# A nanobody against a streptococcal bacteriocin immunity protein

The target was a bacteriocin immunity protein from Streptococcus.

Target sequence: MDKECLKLYHAIELAYAKEEVRSDPVLAKALLSASNELIKFQNVFSSAYHLKKELLHYTVDKQVALPRPIINLQQILETI

Starting nanobody, numbered sequentially along the chain: EVQLVESGGGLVQPGGSLRLSCVGSGRISGTDVLGWYRQAPGQEPEFLARIFSGDITYYADSVKGRFTISRDLAKSTVYLQMDYLKPEDTAVYYCNAFLFDSFSFAWGQGTQVTVSS

This is the structural model for those sequences.
Amino acid sequence: MDKECLKLYHAIELAYAKEEVRSDPVLAKALLSASNELIKFQNVFSSAYHLKKELLHYTVDKQVALPRPIINLQQILETI
Amino acid sequence: EVQLVESGGGLVQPGGSLRLSCVGSGRISGTDVLGWYRQAPGQEPEFLARIFSGDITYYADSVKGRFTISRDLAKSTVYLQMDYLKPEDTAVYYCNAFLFDSFSFAWGQGTQVTVSS
Repeated sequence: MDKECLKLYHAIELAYAKEEVRSDPVLAKALLSASNELIKFQNVFSSAYHLKKELLHYTVDKQVALPRPIINLQQILETI
Repeated sequence: EVQLVESGGGLVQPGGSLRLSCVGSGRISGTDVLGWYRQAPGQEPEFLARIFSGDITYYADSVKGRFTISRDLAKSTVYLQMDYLKPEDTAVYYCNAFLFDSFSFAWGQGTQVTVSS
């Protein structure tokens, strides 16, 4: 796994460690699916793209502010 | 739900060695992704080491050459061998995993390592 894949994996792992993220079924599933795909296919751009889209859909569907750990994850996603 | 429990921490002199263990309450598969982080007070967690399927390992530059991750799947255990310890290595050490059977991340509760001159 190259440096960019590890960077994204670390960011997802740290976000999932927060109770407010892992207790939200939609956010938890999005992060777990992204981790699974990243580990299996090691395509950081595809994984980042799909996760960005899932988070955007979350904000539109829920019409709520993202939890702080997810905002931090988005900032890392923008560097990919 | 697999629980992870770290052990083997303690007080050690600079230049010394410690071996940390992380035991899973359930099965750990050879395809699971296992790792170690550490966190000092007031700091963000720092990645240390990771082991993937096929025993492929990756280390943070700060510990490369001094720390070694390994695993014993028969015992559901992950290890971190720490050599040439420095005061800067003082932290709480956490093991973690992405467990495919559970489709979840798991984190241990941590074990304290103190390197004191």

All structures and changes in binding described here were computed, not measured.

## The CDR3 and CDR2 contacts

The first mutant combined two swaps in the binder's CDR3, F98T and F100I. F98 had rested against target L32, S35, N36 and I39, and F100 against target I39 and K40. With both swaps, the complex was predicted to be far less stable, and no reliable binding arrangement emerged. Removing two rings probably left too little nonpolar surface over target I39, although neither swap could be blamed individually.

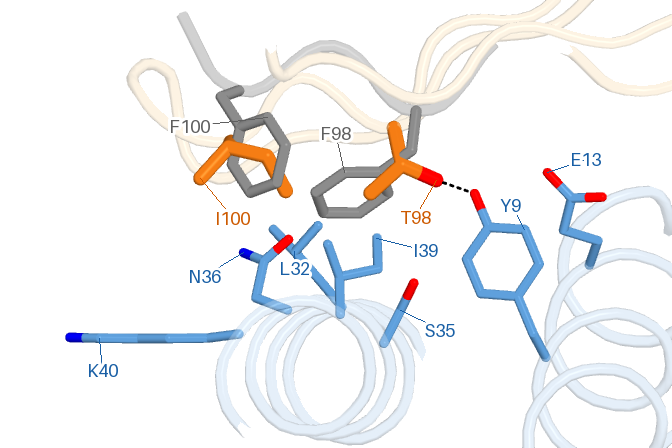
F98T and F100I near target L32, S35, N36, I39 and K40, with old side chains in gray, new ones in orange and target residues in blue. Throughout, dashed lines are the polar contacts of just the one model drawn; a bond that most other predictions lack is treated as absent in the text.

Y58E replaced a CDR2 tyrosine that lay against target L6. With this swap applied, predicted binding was greatly reduced, and the binder could not be placed with confidence. A carboxylate is costly to strip of water and presumably made a poor partner for leucine.

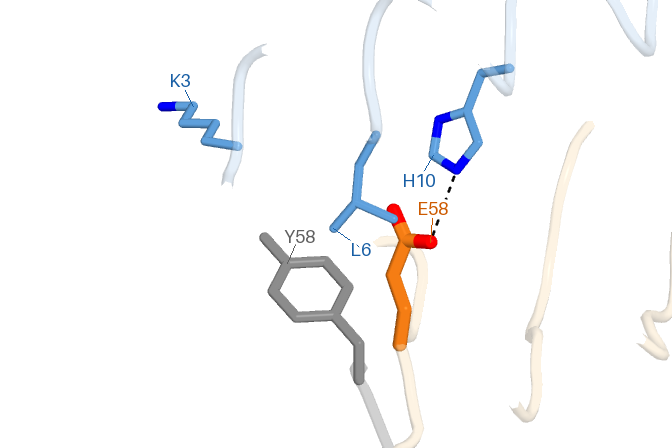
Y58E with target K3, L6 and H10.

S104T added a methyl group to a CDR3 serine that hydrogen-bonded to target Y16. The mutant was expected to outbind the starting design and became the parent sequence, on which further swaps were made. Threonine kept the hydrogen bond, and binder W107 gained contact with target Y16. The branched side chain may have steadied the loop.

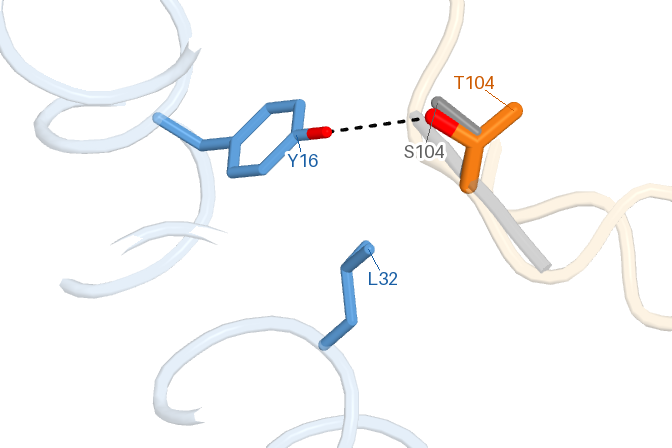
S104T with target Y16 and L32.

F105H altered a CDR3 ring nestled among target Y9, I12, E13, Y16, L32 and S35. The binder ended up far weaker in the prediction, with no dependable placement. In this background, the smaller, more polar ring apparently could not make up for the lost hydrophobic contact.

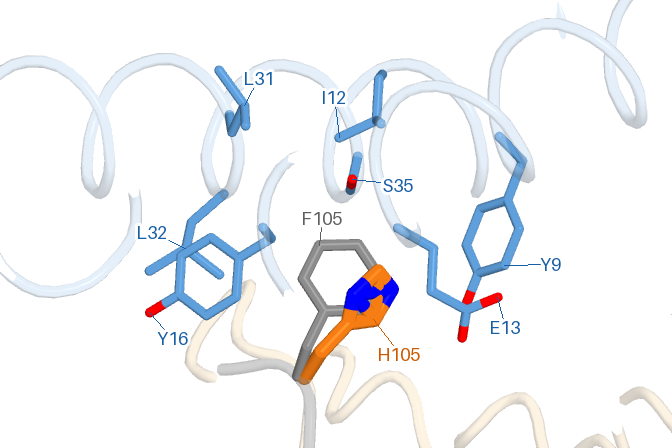
F105H laid onto the earlier design's pose, with target Y9, I12, E13, Y16, L32 and S35.

## Positions 55 and 56 of CDR2

The next swap modelled was I56R, at a binder position with no lasting target contact. It appeared to enhance binding and joined S104T in the parent sequence. Arginine made no persistent contact either, so the interface did not explain the gain.

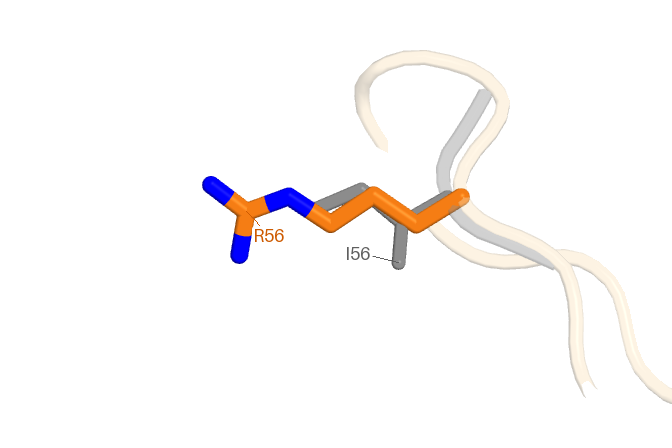
Close-up of I56R, with no target residue near enough to draw.

D55G removed the side chain of the neighboring binder aspartate, which also stood clear of the target. This time the computed complex was less stable than with the parent sequence. Glycine formed no regular contact; it may have loosened the loop, but the contacts offered no explanation.

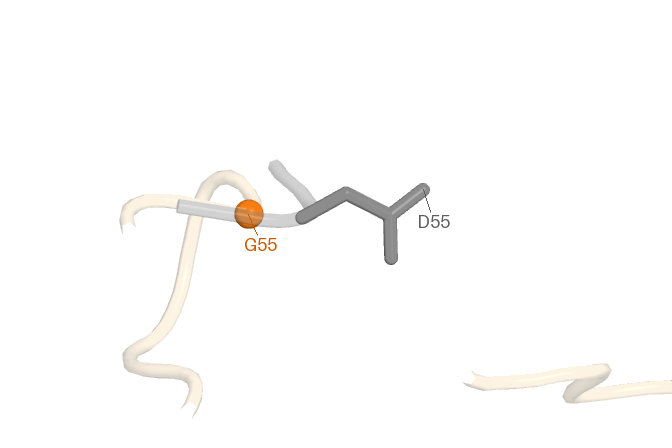
Close-up of D55G, with no target residue in range.

## CDR1 and position 105 of CDR3

Another mutant paired T31S in CDR1 with F105H. Binder T31 had no sustained target contact, whereas F105 occupied the site lined by target Y9, I12, E13, Y16, L32 and S35. With the pair applied, predicted binding was greatly enhanced, and both swaps entered the parent sequence.

Binder S31 stayed off the target. H105 gave up target I12 and L32, kept Y9, E13, Y16 and S35, and formed a hydrogen bond to S35, which plausibly suited this partly polar site. Yet the same swap had fared very poorly before I56R and T31S were present. Its effect seemed to depend on the surrounding sequence in a way the contacts did not explain, and neither member of the pair could take sole credit.

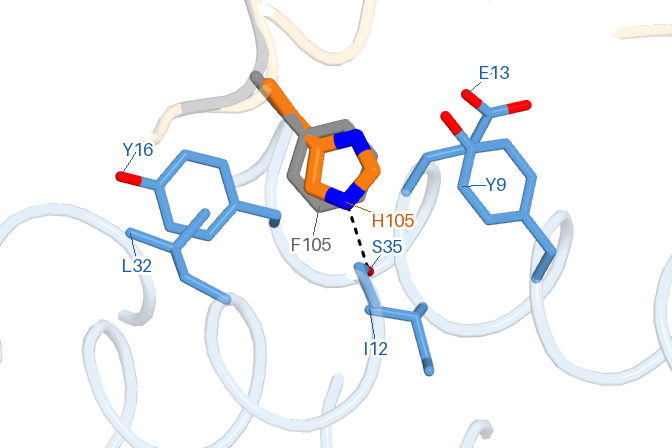
F105H with target Y9, I12, E13, Y16, L32 and S35.

H105E then exchanged that histidine, with its bond to target S35, for glutamate. The mutant was predicted to underperform the parent sequence by a wide margin. The binder adopted a different pose, in which E105 had no lasting hold on the target. Loss of the ring and repulsion from target E13 were both likely causes.

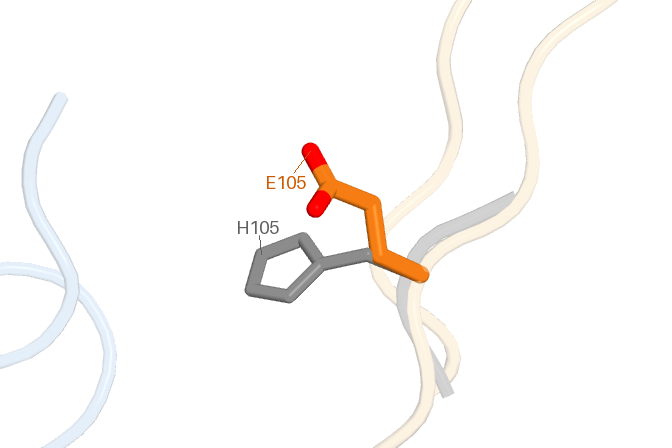
H105E with the old binder laid onto the new pose and no target residue near enough to draw.

## Around target E13 and L6

N96K replaced a CDR3 asparagine that hydrogen-bonded to target E13. It gave a much weaker binder in the model, with no trustworthy pose. Although lysine complements glutamate in charge, it was probably too long for the space. Target E13 also already had a salt bridge with binder R50.

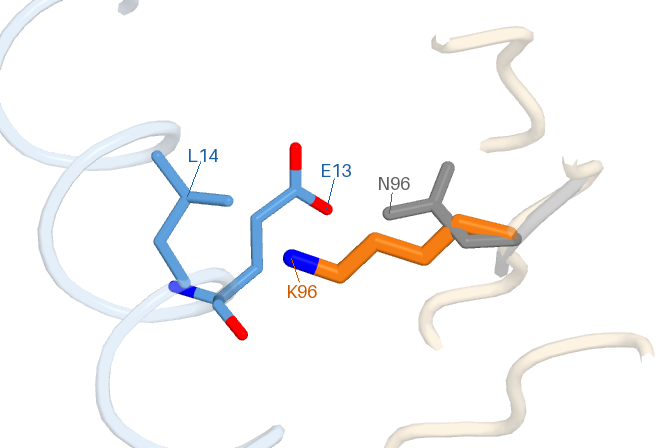
N96K laid onto the earlier design's pose, with target E13 and L14.

Y58L and N96D were modelled together, changing the binder's ring against target L6 and its amide bonded to target E13. They appeared to impair binding severely, and the docking became uncertain. Aspartate would have set one negative charge against another, while leucine lacked the flat face of tyrosine. Either could have been responsible.

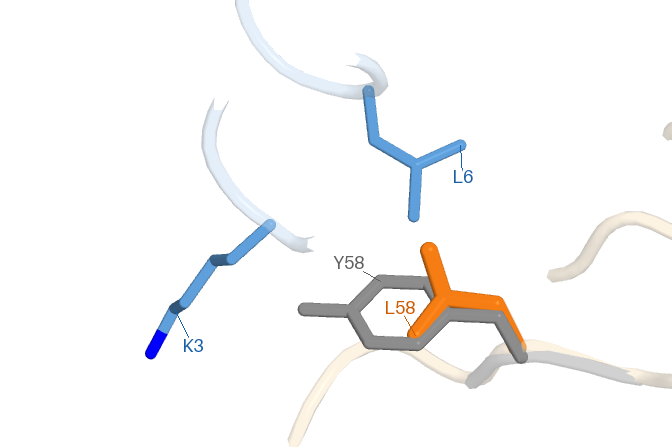
Y58L laid onto the earlier design's pose, with target K3 and L6.

N96Y put a bulky ring in place of the same binder asparagine beside target E13. The complex was predicted to be far less stable, and no convincing arrangement was found. Taken together, the mutants at this position suggested a need for a small, neutral hydrogen-bond donor.

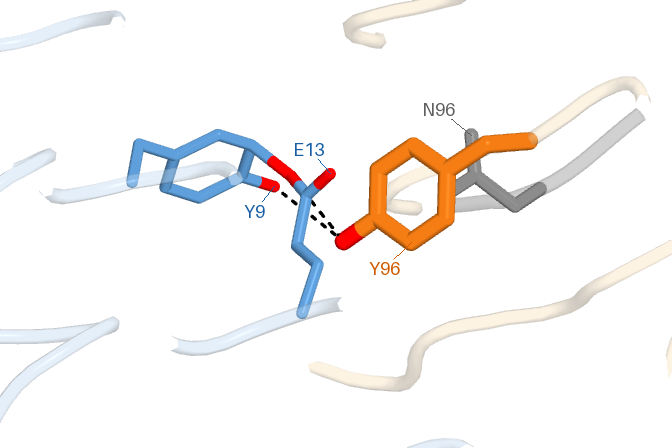
N96Y with target Y9 and E13.

## Around target N36 and I39

F100S and F103I removed two CDR3 rings, the first now touching target I39 and the second target L32 and N36. With these swaps, computed binding was reduced. Binder S100 lost touch with the target, and I103 reached only target N36. Binder F98 gained contact with target Y9, but T104 lost its hydrogen bond to target Y16. The smaller side chains probably covered the helix less well and let the loop shift.

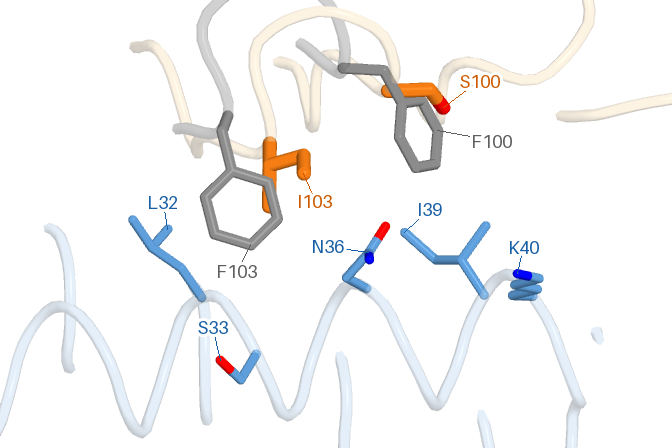
F100S and F103I with target L32, S33, N36, I39 and K40.

F100A, made alone, trimmed the binder's ring over target I39 to a methyl group. This mutant was expected to underperform the parent sequence. Alanine made no consistent contact, which suggested that reaching target I39 was worthwhile in itself.

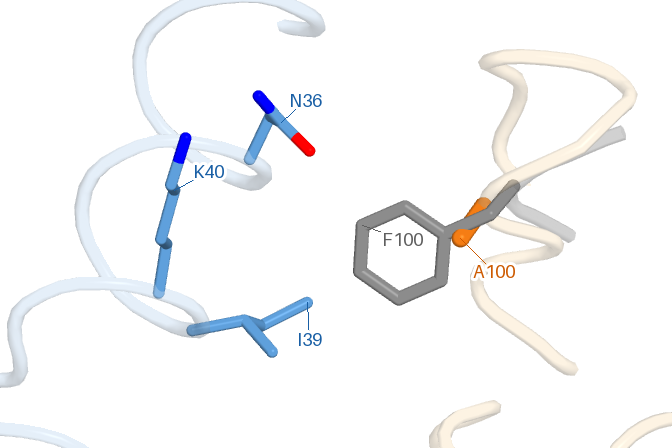
F100A with target N36, I39 and K40.

V33I enlarged a CDR1 valine that sat against target Y9 and I39. The binder came out far weaker in the prediction and could not be positioned reliably. Since the side chain remained nonpolar, the likeliest reason was a snug site with no room for another carbon.

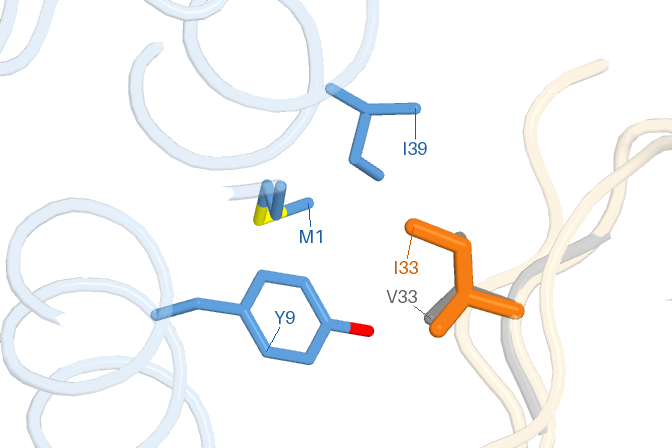
V33I laid onto the earlier design's pose, with target M1, Y9 and I39.

## Along the target's first helix

H105V replaced the binder histidine that touched target Y9, E13 and Y16 and hydrogen-bonded to S35. As modelled, it appeared to impair binding severely, leaving the pose unresolved. Valine offered neither a flat ring nor a polar group, and was probably too short to span the site.

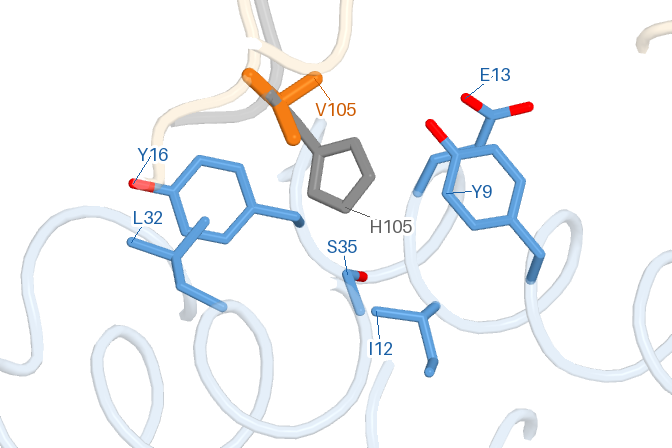
H105V laid onto the earlier design's pose, with target Y9, I12, E13, Y16, L32 and S35.

Y58F removed only the hydroxyl from the binder's ring against target L6. The predicted complex was about as stable as before, and the parent sequence was retained. Phenylalanine kept target L6 and also touched K3. Set beside the glutamate mutant, this implied that the ring mattered and its hydroxyl did not.

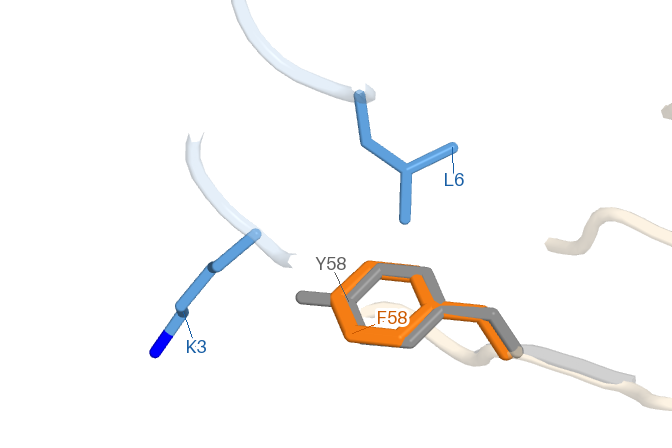
Y58F with target K3 and L6.

R50E in CDR2 was combined with F100L. Binder R50 had lain against target Y9, hydrogen-bonded to H10 and formed a salt bridge with E13, while binder F100 covered target I39. With both swaps applied, predicted binding was greatly reduced, and no credible pose remained. Reversing the charge beside target E13 was the more obvious suspect, but the leucine's share was not isolated.

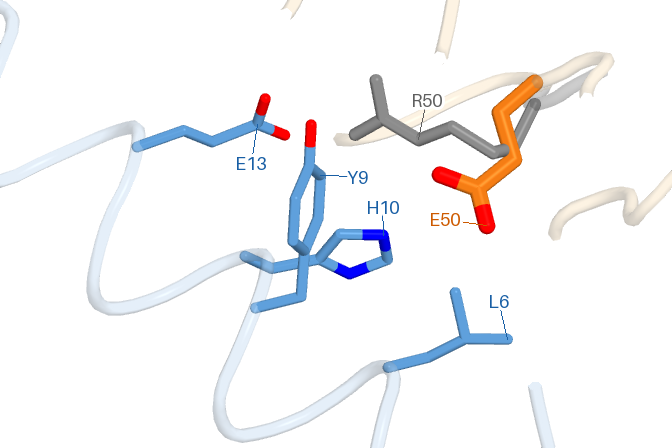
R50E laid onto the earlier design's pose, with target L6, Y9, H10 and E13.

## The interface as a whole

The best design carried T31S, I56R, S104T and F105H. It had a confidently modelled interface and was predicted to bind far better than the starting nanobody.

Final sequence: EVQLVESGGGLVQPGGSLRLSCVGSGRISGSDVLGWYRQAPGQEPEFLARIFSGDRTYYADSVKGRFTISRDLAKSTVYLQMDYLKPEDTAVYYCNAFLFDSFTHAWGQGTQVTVSS

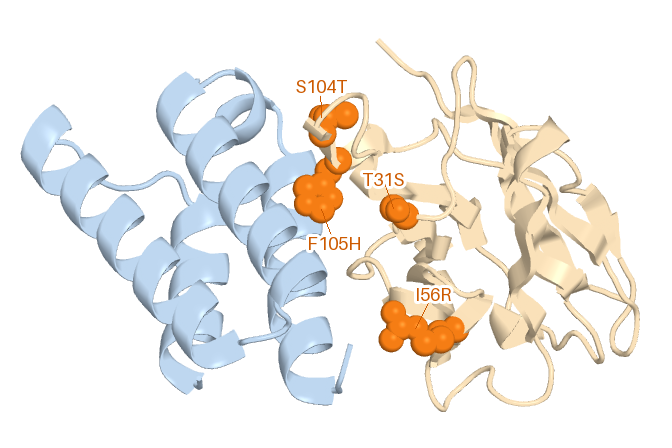
The final complex, with the target in pale blue, the binder in pale orange and side chains that differ from the start as orange spheres.

The predictions favored a binder that met target E13 with a positive R50 and hydrogen bonds from Y37 and a compact, neutral N96. Around this polar center they favored nonpolar cover: a ring at binder position 58 against target L6, valine at 33 against target Y9 and I39, and phenylalanines at 98, 100 and 103 along target L32 to I39. Binder P45, F47, F52 and W107 also made contact but were never varied.

Threonine was preferred at binder position 104, bonded to target Y16. Position 105 did best with a ring, and histidine bonded to target S35 was favored only in the background containing S31 and R56. The predictions argued against acidic side chains facing target E13 or L6, extra bulk at binder positions 33 and 96, glycine at 55, and small side chains in place of the CDR3 rings.